# A Helical Minibinder Against a DUF5678 Domain-Containing Protein

Target, a DUF5678 domain-containing protein: MTKKELYEKNLVLSAEFSRYLLEHPEVAAKLPGSALVVILPEYDEELAAENMKIAHKHREEDQPLLLVRVKRLAPERKSRLIRPKLEIIPA

Starting minibinder, 87 residues: MLVQVLVIRLRHFLSLYDPEDLSEEVNEAFREALVKAFRIMRELMIEYNMSEKEKKEFKKEVKKIFKKQDEYVRSKFEEIALDILFN

The predicted pose of the binder on its target:
């Protein structure tokens, strides 16, 4: 996977995660502000692996991880994340 | 809430930068994607009617986020972000 493909695919996922949080303020309220977000699409194992790899390069010693596991994207007009699983890995 | 979500988005996208892969092609691809991310964030600020107080708060947070980035990322992208988001 090229870096260009990595960035373009993550642009979509990142935008959809933002829309999801705006639609679910109760979820957003529980997130630690310092967490390193890692979006893990189950339908794209290569992208998920690359995202985890680069997250490890950026993770600080005391920084929690927020894993956003995504099974699939819904059609447009709302957040396309369907019931994503969120995991906080304490530092 | 809107400021918090946008801060999360900015931090996430900046964390995708790989400092070990600095080819000119990769850097241009990252720049293009990051500019698109800023435009989407600007669209969200408009869509959710971000107040002037929230804009001031968000601008402060953006500067904090870039202060923590390595100097290459900060020098290349901070002014671009501030321009797109707040001008």
């Amino acid at each position: 996977m090229t870096k260009k493909e990595l960035y373009e695919k993550n642009l979509v996922l990142s935008a959809e995660f933002s829309r999801y949080l705006l639609e679910h303020p109760e979820v957003a309220a529980k997130l630690p502000g310092s967490a390193l977000v890692v979006i893990l699409p189950e339908y794209d194992e290569e992208l998920a692996a690359e995202n985890m790899k680069i997250a490890h390069k950026h993770r600080e010693e005391d920084q929690p991880l927020l894993l956003v596991r995504v099974k699939r994207l819904a059609p447009e007009r709302k957040s396309r994340l369907i019931r994503p699983k969120l995991e906080i890995i304490p530092a | 809430m809107l400021v918090q979500v946008l801060v999360i988005r900015l931090r996430h996208f900046l964390s995708l930068y790989d400092p070990e892969d600095l080819s000119e092609e990769v850097n241009e691809a990252f720049r293009e994607a990051l500019v698109k991310a800023f435009r989407i964030m600007r669209e969200l600020m408009i869509e959710y009617n971000m107040s002037e107080k929230e804009k001031k708060e968000f601008k402060k947070e953006v500067k904090k986020i870039f202060k923590k980035q390595d100097e290459y990322v900060r020098s290349k992208f901070e002014e671009i972000a501030l321009d797109i988001l707040f001008n």

The site ran along a helical stretch of the target from K3 to L22, continued past P25 and A28 to a strand bearing V37 and I39, and reached K57 and H58 on another helix. Helix 1 of the binder lay across this surface, the following loop approached target K3 and K57, and helix 2 flanked target Y7, L11 and L22. All structures and changes in binding described here were computed, and none was measured. Each variant was built on and compared with the best design so far, called the parent.

## The two helices against the target's helical face

F30V+Y48R replaced two aromatic residues of binder helix 2: F30, which rested against target Y7, and Y48, against target L22. The predicted effect was unfavorable for binding. V30 still met Y7, but R48 only grazed L22, and binder R9 lost its hydrogen bonds to target S14. Poorer cover of nonpolar surface was a plausible cause, though neither swap could be singled out.

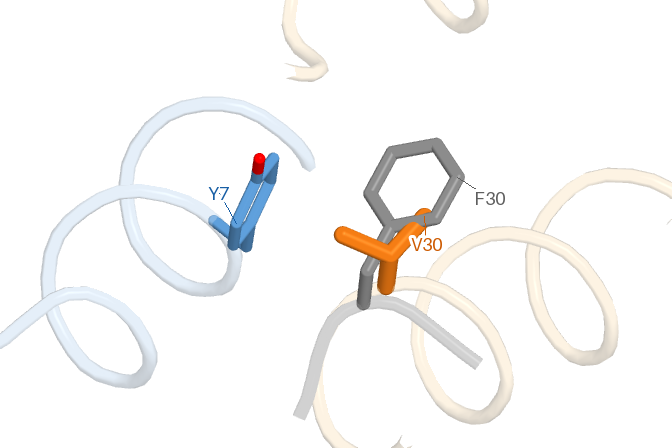
F30V beside target Y7, with the old side chain in gray, the new one in orange and the target in blue. Dashes in these pictures mark polar contacts in a single prediction; some don't hold up in repeat predictions, and the text doesn't count them.

H12A+F13M altered the middle of helix 1. Binder H12 had hydrogen-bonded to target S14 and lain against V37 and I39, while binder F13 touched target L11. The modelled affinity trailed that of the parent. M13 kept the contact with L11, but A12 scarcely reached the target, so the missing histidine was the likelier cause.

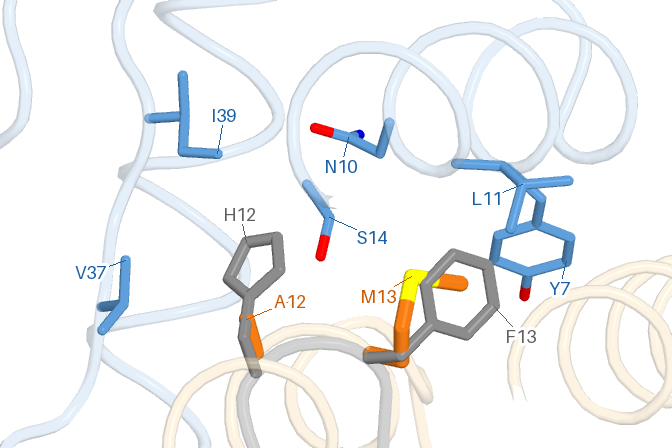
H12A+F13M with target L11, S14, V37 and I39.

R9F removed a helix 1 arginine that hydrogen-bonded to the side chain and backbone of target S14 and touched A15. What this swap did to predicted binding was improve it greatly, and the variant became the parent. F9 lay against target L11, S14 and A15. This patch of small and nonpolar side chains apparently suited a flat hydrophobic ring better than a charged group, whose hydrogen bonds may not have repaid the cost of shedding water.

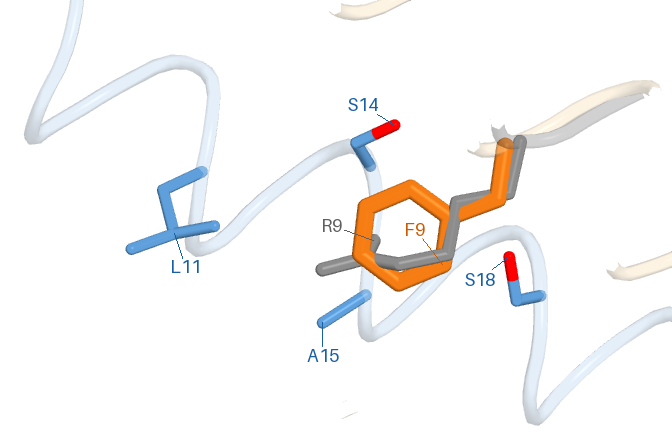
R9F with target L11, S14, A15 and S18.

A33W+Y48V enlarged a helix 2 residue facing target Y7 and shrank the one facing target L22. The pair was classed as strongly affinity-reducing in the prediction. W33 added a hydrogen bond to the Y7 backbone and reached target L11, but V48 hardly met L22, and binder L2, F9 and L16 each lost a contact. Crowding by the tryptophan, exposure of L22, or both could have been responsible.

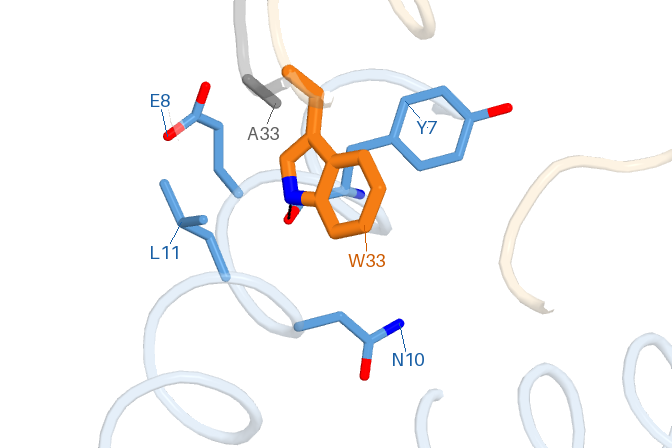
A33W with target Y7, E8, N10 and L11.

E20D+F30Y shortened a loop residue salt-bridged to target K57 and added a hydroxyl to the ring beside target Y7. The computed effect was neutral for binding. D20 kept the salt bridge and Y30 stayed against Y7, as might be expected when both charge and ring are preserved.

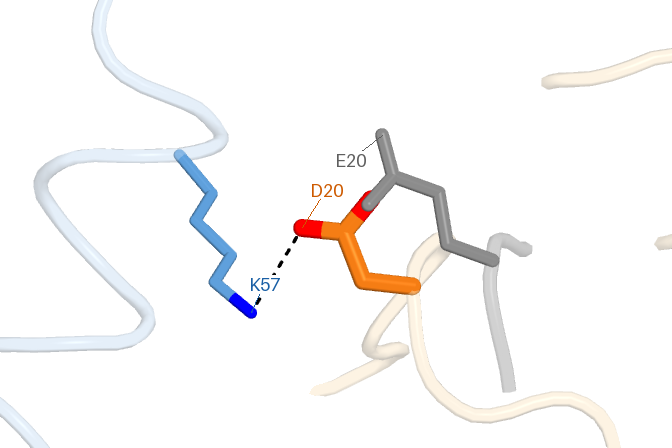
E20D beside target K57.

F9N+F13A removed two rings from helix 1, the first lying over target L11, S14 and A15 and the second against L11. Predicted affinity fell far short of the parent's. N9 hydrogen-bonded to target S14 and S18, and A13 made no lasting contact. Polar bonds again seemed a poor substitute for hydrophobic cover, although the emptied position 13 may have shared the blame.

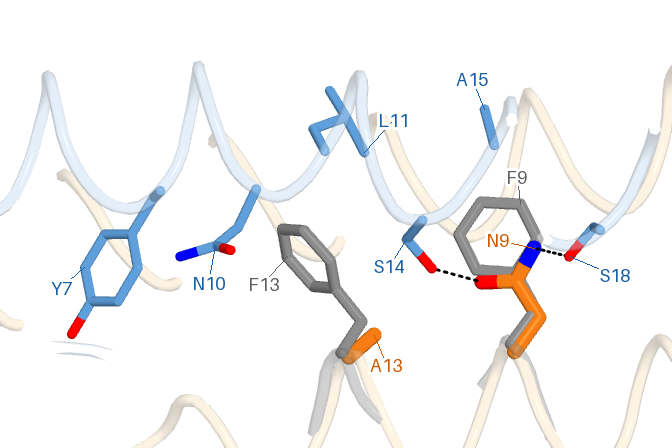
F9N+F13A with target L11, S14, A15 and S18.

F9L+R11K exchanged the same ring over target L11, S14 and A15, together with an arginine bonded to the backbone of target G33. What the variant did to modelled binding was reduce it. Binder K11 kept the bond to G33, whereas L9 touched target S14 and S18 but left L11 and A15. This suggested that position 9 needed the breadth of a ring as well as a nonpolar surface.

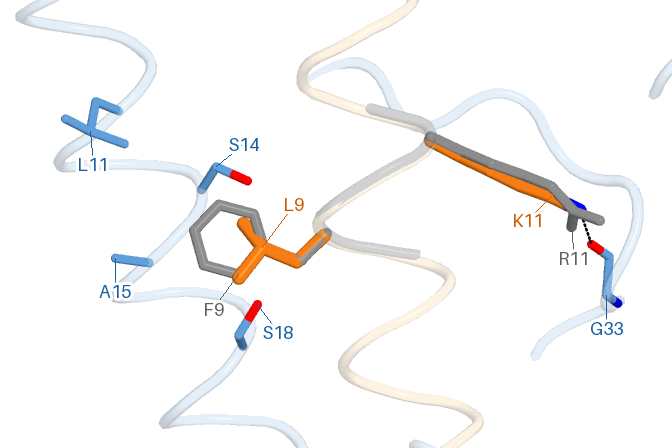
F9L+R11K with target L11, S14, A15, S18 and G33.

## The connecting loop and the ends of helix 1

D18E+F30T lengthened a loop acid paired with target K57 and replaced the ring against target Y7. The prediction marked the pair as strongly affinity-reducing. E18 bridged to target K3 and K57 but came near the like charge of target E50. T30 still touched Y7, while binder A29 no longer did. Charge repulsion or thinner packing around Y7 may have outweighed the added salt bridge.

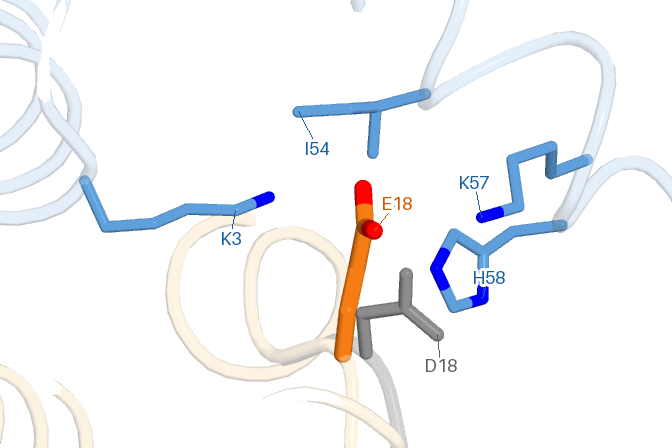
D18E with target K3, I54, K57 and H58.

Q4K+V26Y changed a helix 1 glutamine bonded to the backbone of target A28 and a helix 2 valine against target K3. The expected effect on binding was neutral. Binder K4 hydrogen-bonded to the backbones of target A28, A29 and L31, and Y26 added packing and a hydrogen bond with target Y7, while binder F9 lost touch with target L11. The contacts did not readily explain the lack of gain.

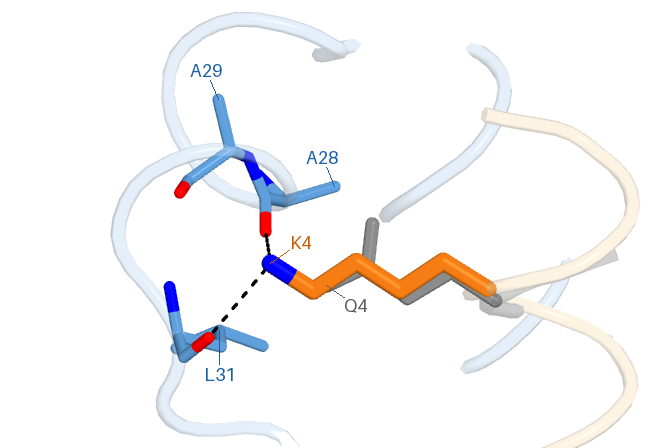
Q4K with target A28, A29 and L31.

M1F replaced the binder's first residue, which lay against target P25 and A28. The computed affinity trailed the parent's by a wide margin. F1 kept both contacts and added target L22, so the contacts gave no reason for the loss. A rigid ring may simply have fitted this edge less well than a flexible chain.

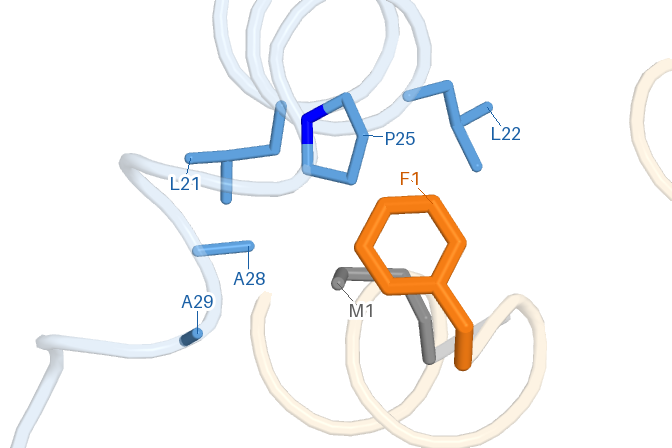
M1F with target L21, L22, P25, A28 and A29.

Q4I+L16F altered the glutamine bonded to target A28 and a helix 1 leucine touching target Y7 and N10. The variant did essentially nothing to predicted binding. I4 had no persistent partner, while F16 kept the leucine's contacts and reached target I54. A loss and a gain may have cancelled, or both may have been small.

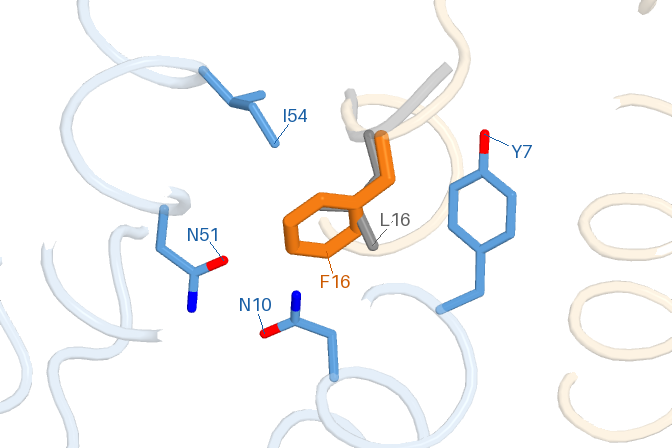
L16F with target Y7, N10, N51 and I54.

L16V+E20F trimmed that leucine beside target Y7 and N10 and removed the loop glutamate paired with target K57. The pair was rated affinity-neutral in the model. V16 retained only N10, and F20 leaned against K57 without a charge pair. Neither the size of residue 16 nor the charge of residue 20 appeared critical.

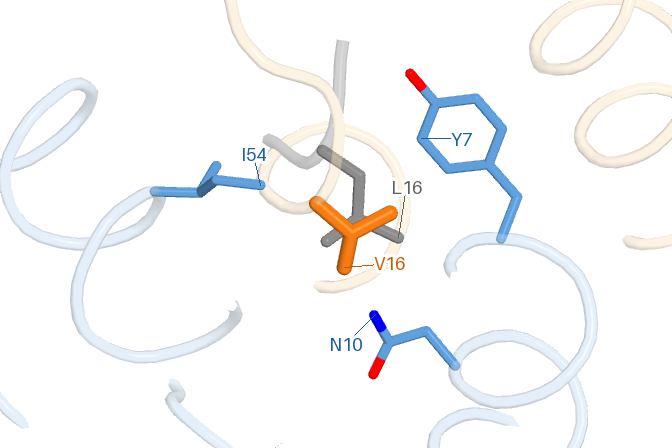
L16V with target Y7, N10 and I54.

Q4K+Y17K put lysines in place of the glutamine bonded to target A28 and a loop tyrosine that only brushed target H58. The predicted effect was favorable for binding, and both swaps joined R9F in the parent. Binder K4 bonded to the backbones of target A28, A29 and L31 and also lay against L31, while the backbone of K17 bonded to H58.

Lysine suits the exposed carbonyl oxygens at the end of a helix, which is where these target residues sat. Yet Q4K had brought no gain alongside V26Y, so the benefit may have come from Y17K or from the combination.

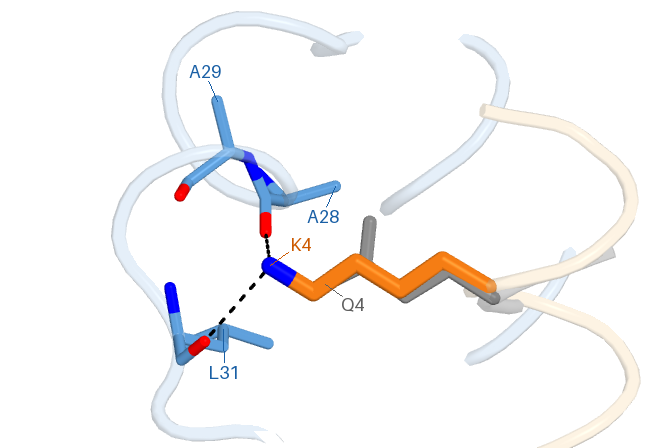
Q4K with target A28, A29 and L31.

## Helix 1 beside the target's loop and strand

M1N+S15T changed the methionine over target P25, A28 and A29 and a serine whose backbone bonded to target H58. The modelled affinity about equalled that of the parent. N1 made no stable contact, while T15 kept the bond and added packing against target L36 and H58. Either the threonine compensated, or the methionine had contributed little.

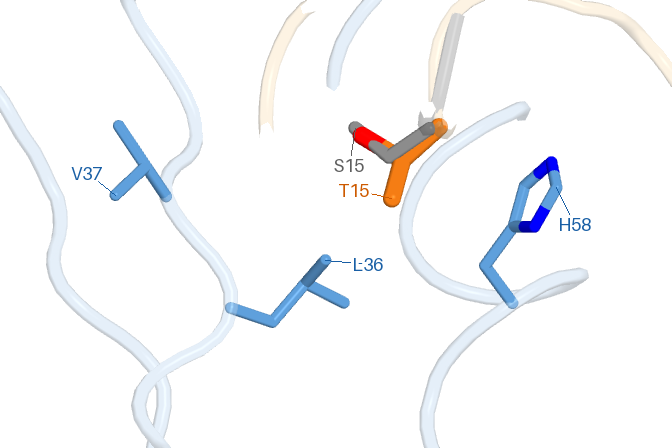
S15T with target L36, V37 and H58.

I8L+F13M replaced an isoleucine that only skimmed target F17, L21, L31 and V37, along with the ring against target L11. What the variant did to expected binding was improve it, and it became the parent. L8 settled against target G33, A35 and V37, M13 held L11, and binder F9 regained L11. Leucine, branching farther from the backbone, probably fitted the loop and strand better, although I8L was never tested alone.

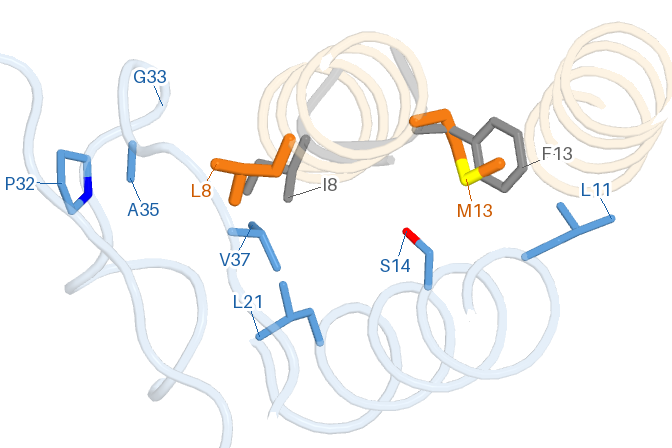
I8L+F13M with target L11, G33, A35 and V37.

## Helix 2 and the charged rim

E20D+V26D altered a loop glutamate now only marginally in reach of target K57 and a valine against target K3 and Y7. The computed result was affinity-neutral. D20 paired with K57, and D26 paired with K3 and hydrogen-bonded to Y7. Such salt bridges compete with water, which may be why they added little.

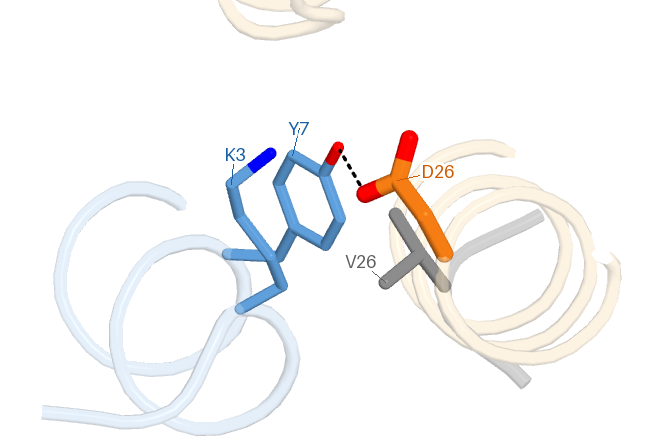
V26D with target K3 and Y7.

Y48H exchanged the helix 2 tyrosine resting on target L22. Its predicted effect was neutral for binding. H48 stayed against L22, which arginine and valine had largely failed to do, suggesting that a smaller ring was enough to cover this leucine.

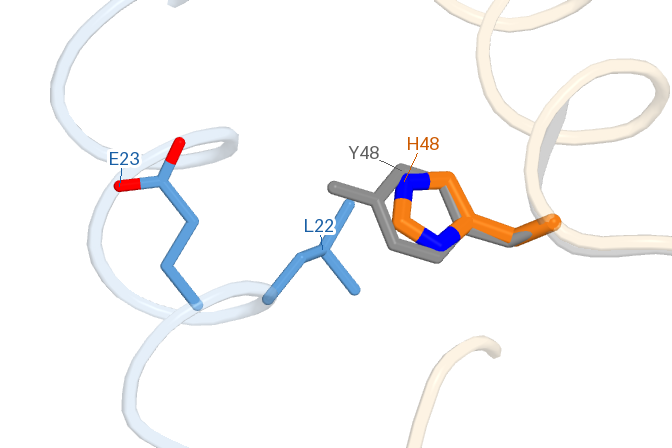
Y48H with target L22 and E23.

K17R+D18T changed a loop lysine whose backbone bonded to target H58 and an aspartate that touched target I54 and paired with K57. The expected affinity roughly matched the parent's. R17 kept the backbone bond, and T18 kept I54 but gave up the salt bridge, while binder D21 formed one with target K3. The loop's charge pairs seemed largely interchangeable.

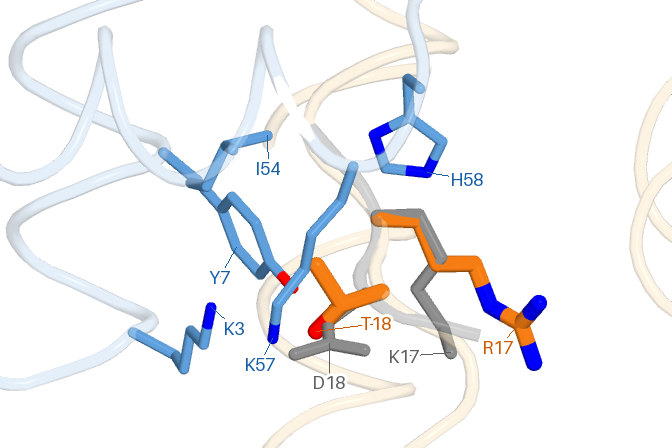
K17R+D18T with target K3, I54, K57 and H58.

## The interface as a whole

The best design carried Q4K+I8L+R9F+F13M+Y17K. It was predicted to bind far better than the starting design, and its interface was modelled with confidence.

Final sequence: MLVKVLVLFLRHMLSLKDPEDLSEEVNEAFREALVKAFRIMRELMIEYNMSEKEKKEFKKEVKKIFKKQDEYVRSKFEEIALDILFN

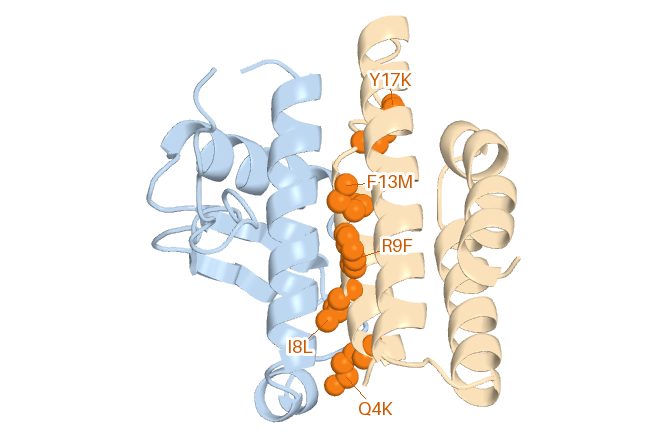
The final complex, with the target in pale blue, the binder in pale orange and the side chains that differ from the start as orange spheres.

The predictions favored a binder anchored by helix 1. The clearest preference, and the only gain isolated by a single swap, was phenylalanine at position 9 over target S14 and A15. Paired swaps supported histidine at 12 against target S14, V37 and I39, leucine at 8 against the target's loop and strand, and a sizeable nonpolar residue at 13 against target L11. Lysines at binder positions 4 and 17 were favored together.

On helix 2, the predictions favored keeping rings at positions 30 and 48, facing target Y7 and L22, though each loss there came with a second swap. Binder positions 16, 20 and 26 tolerated varied side chains, and extra salt bridges to target K3 and K57 brought no evident gain. The predictions argued against phenylalanine at position 1, arginine at 9 and, less cleanly, asparagine or leucine at 9, alanine at 12 or 13, glutamate at 18 and tryptophan at 33.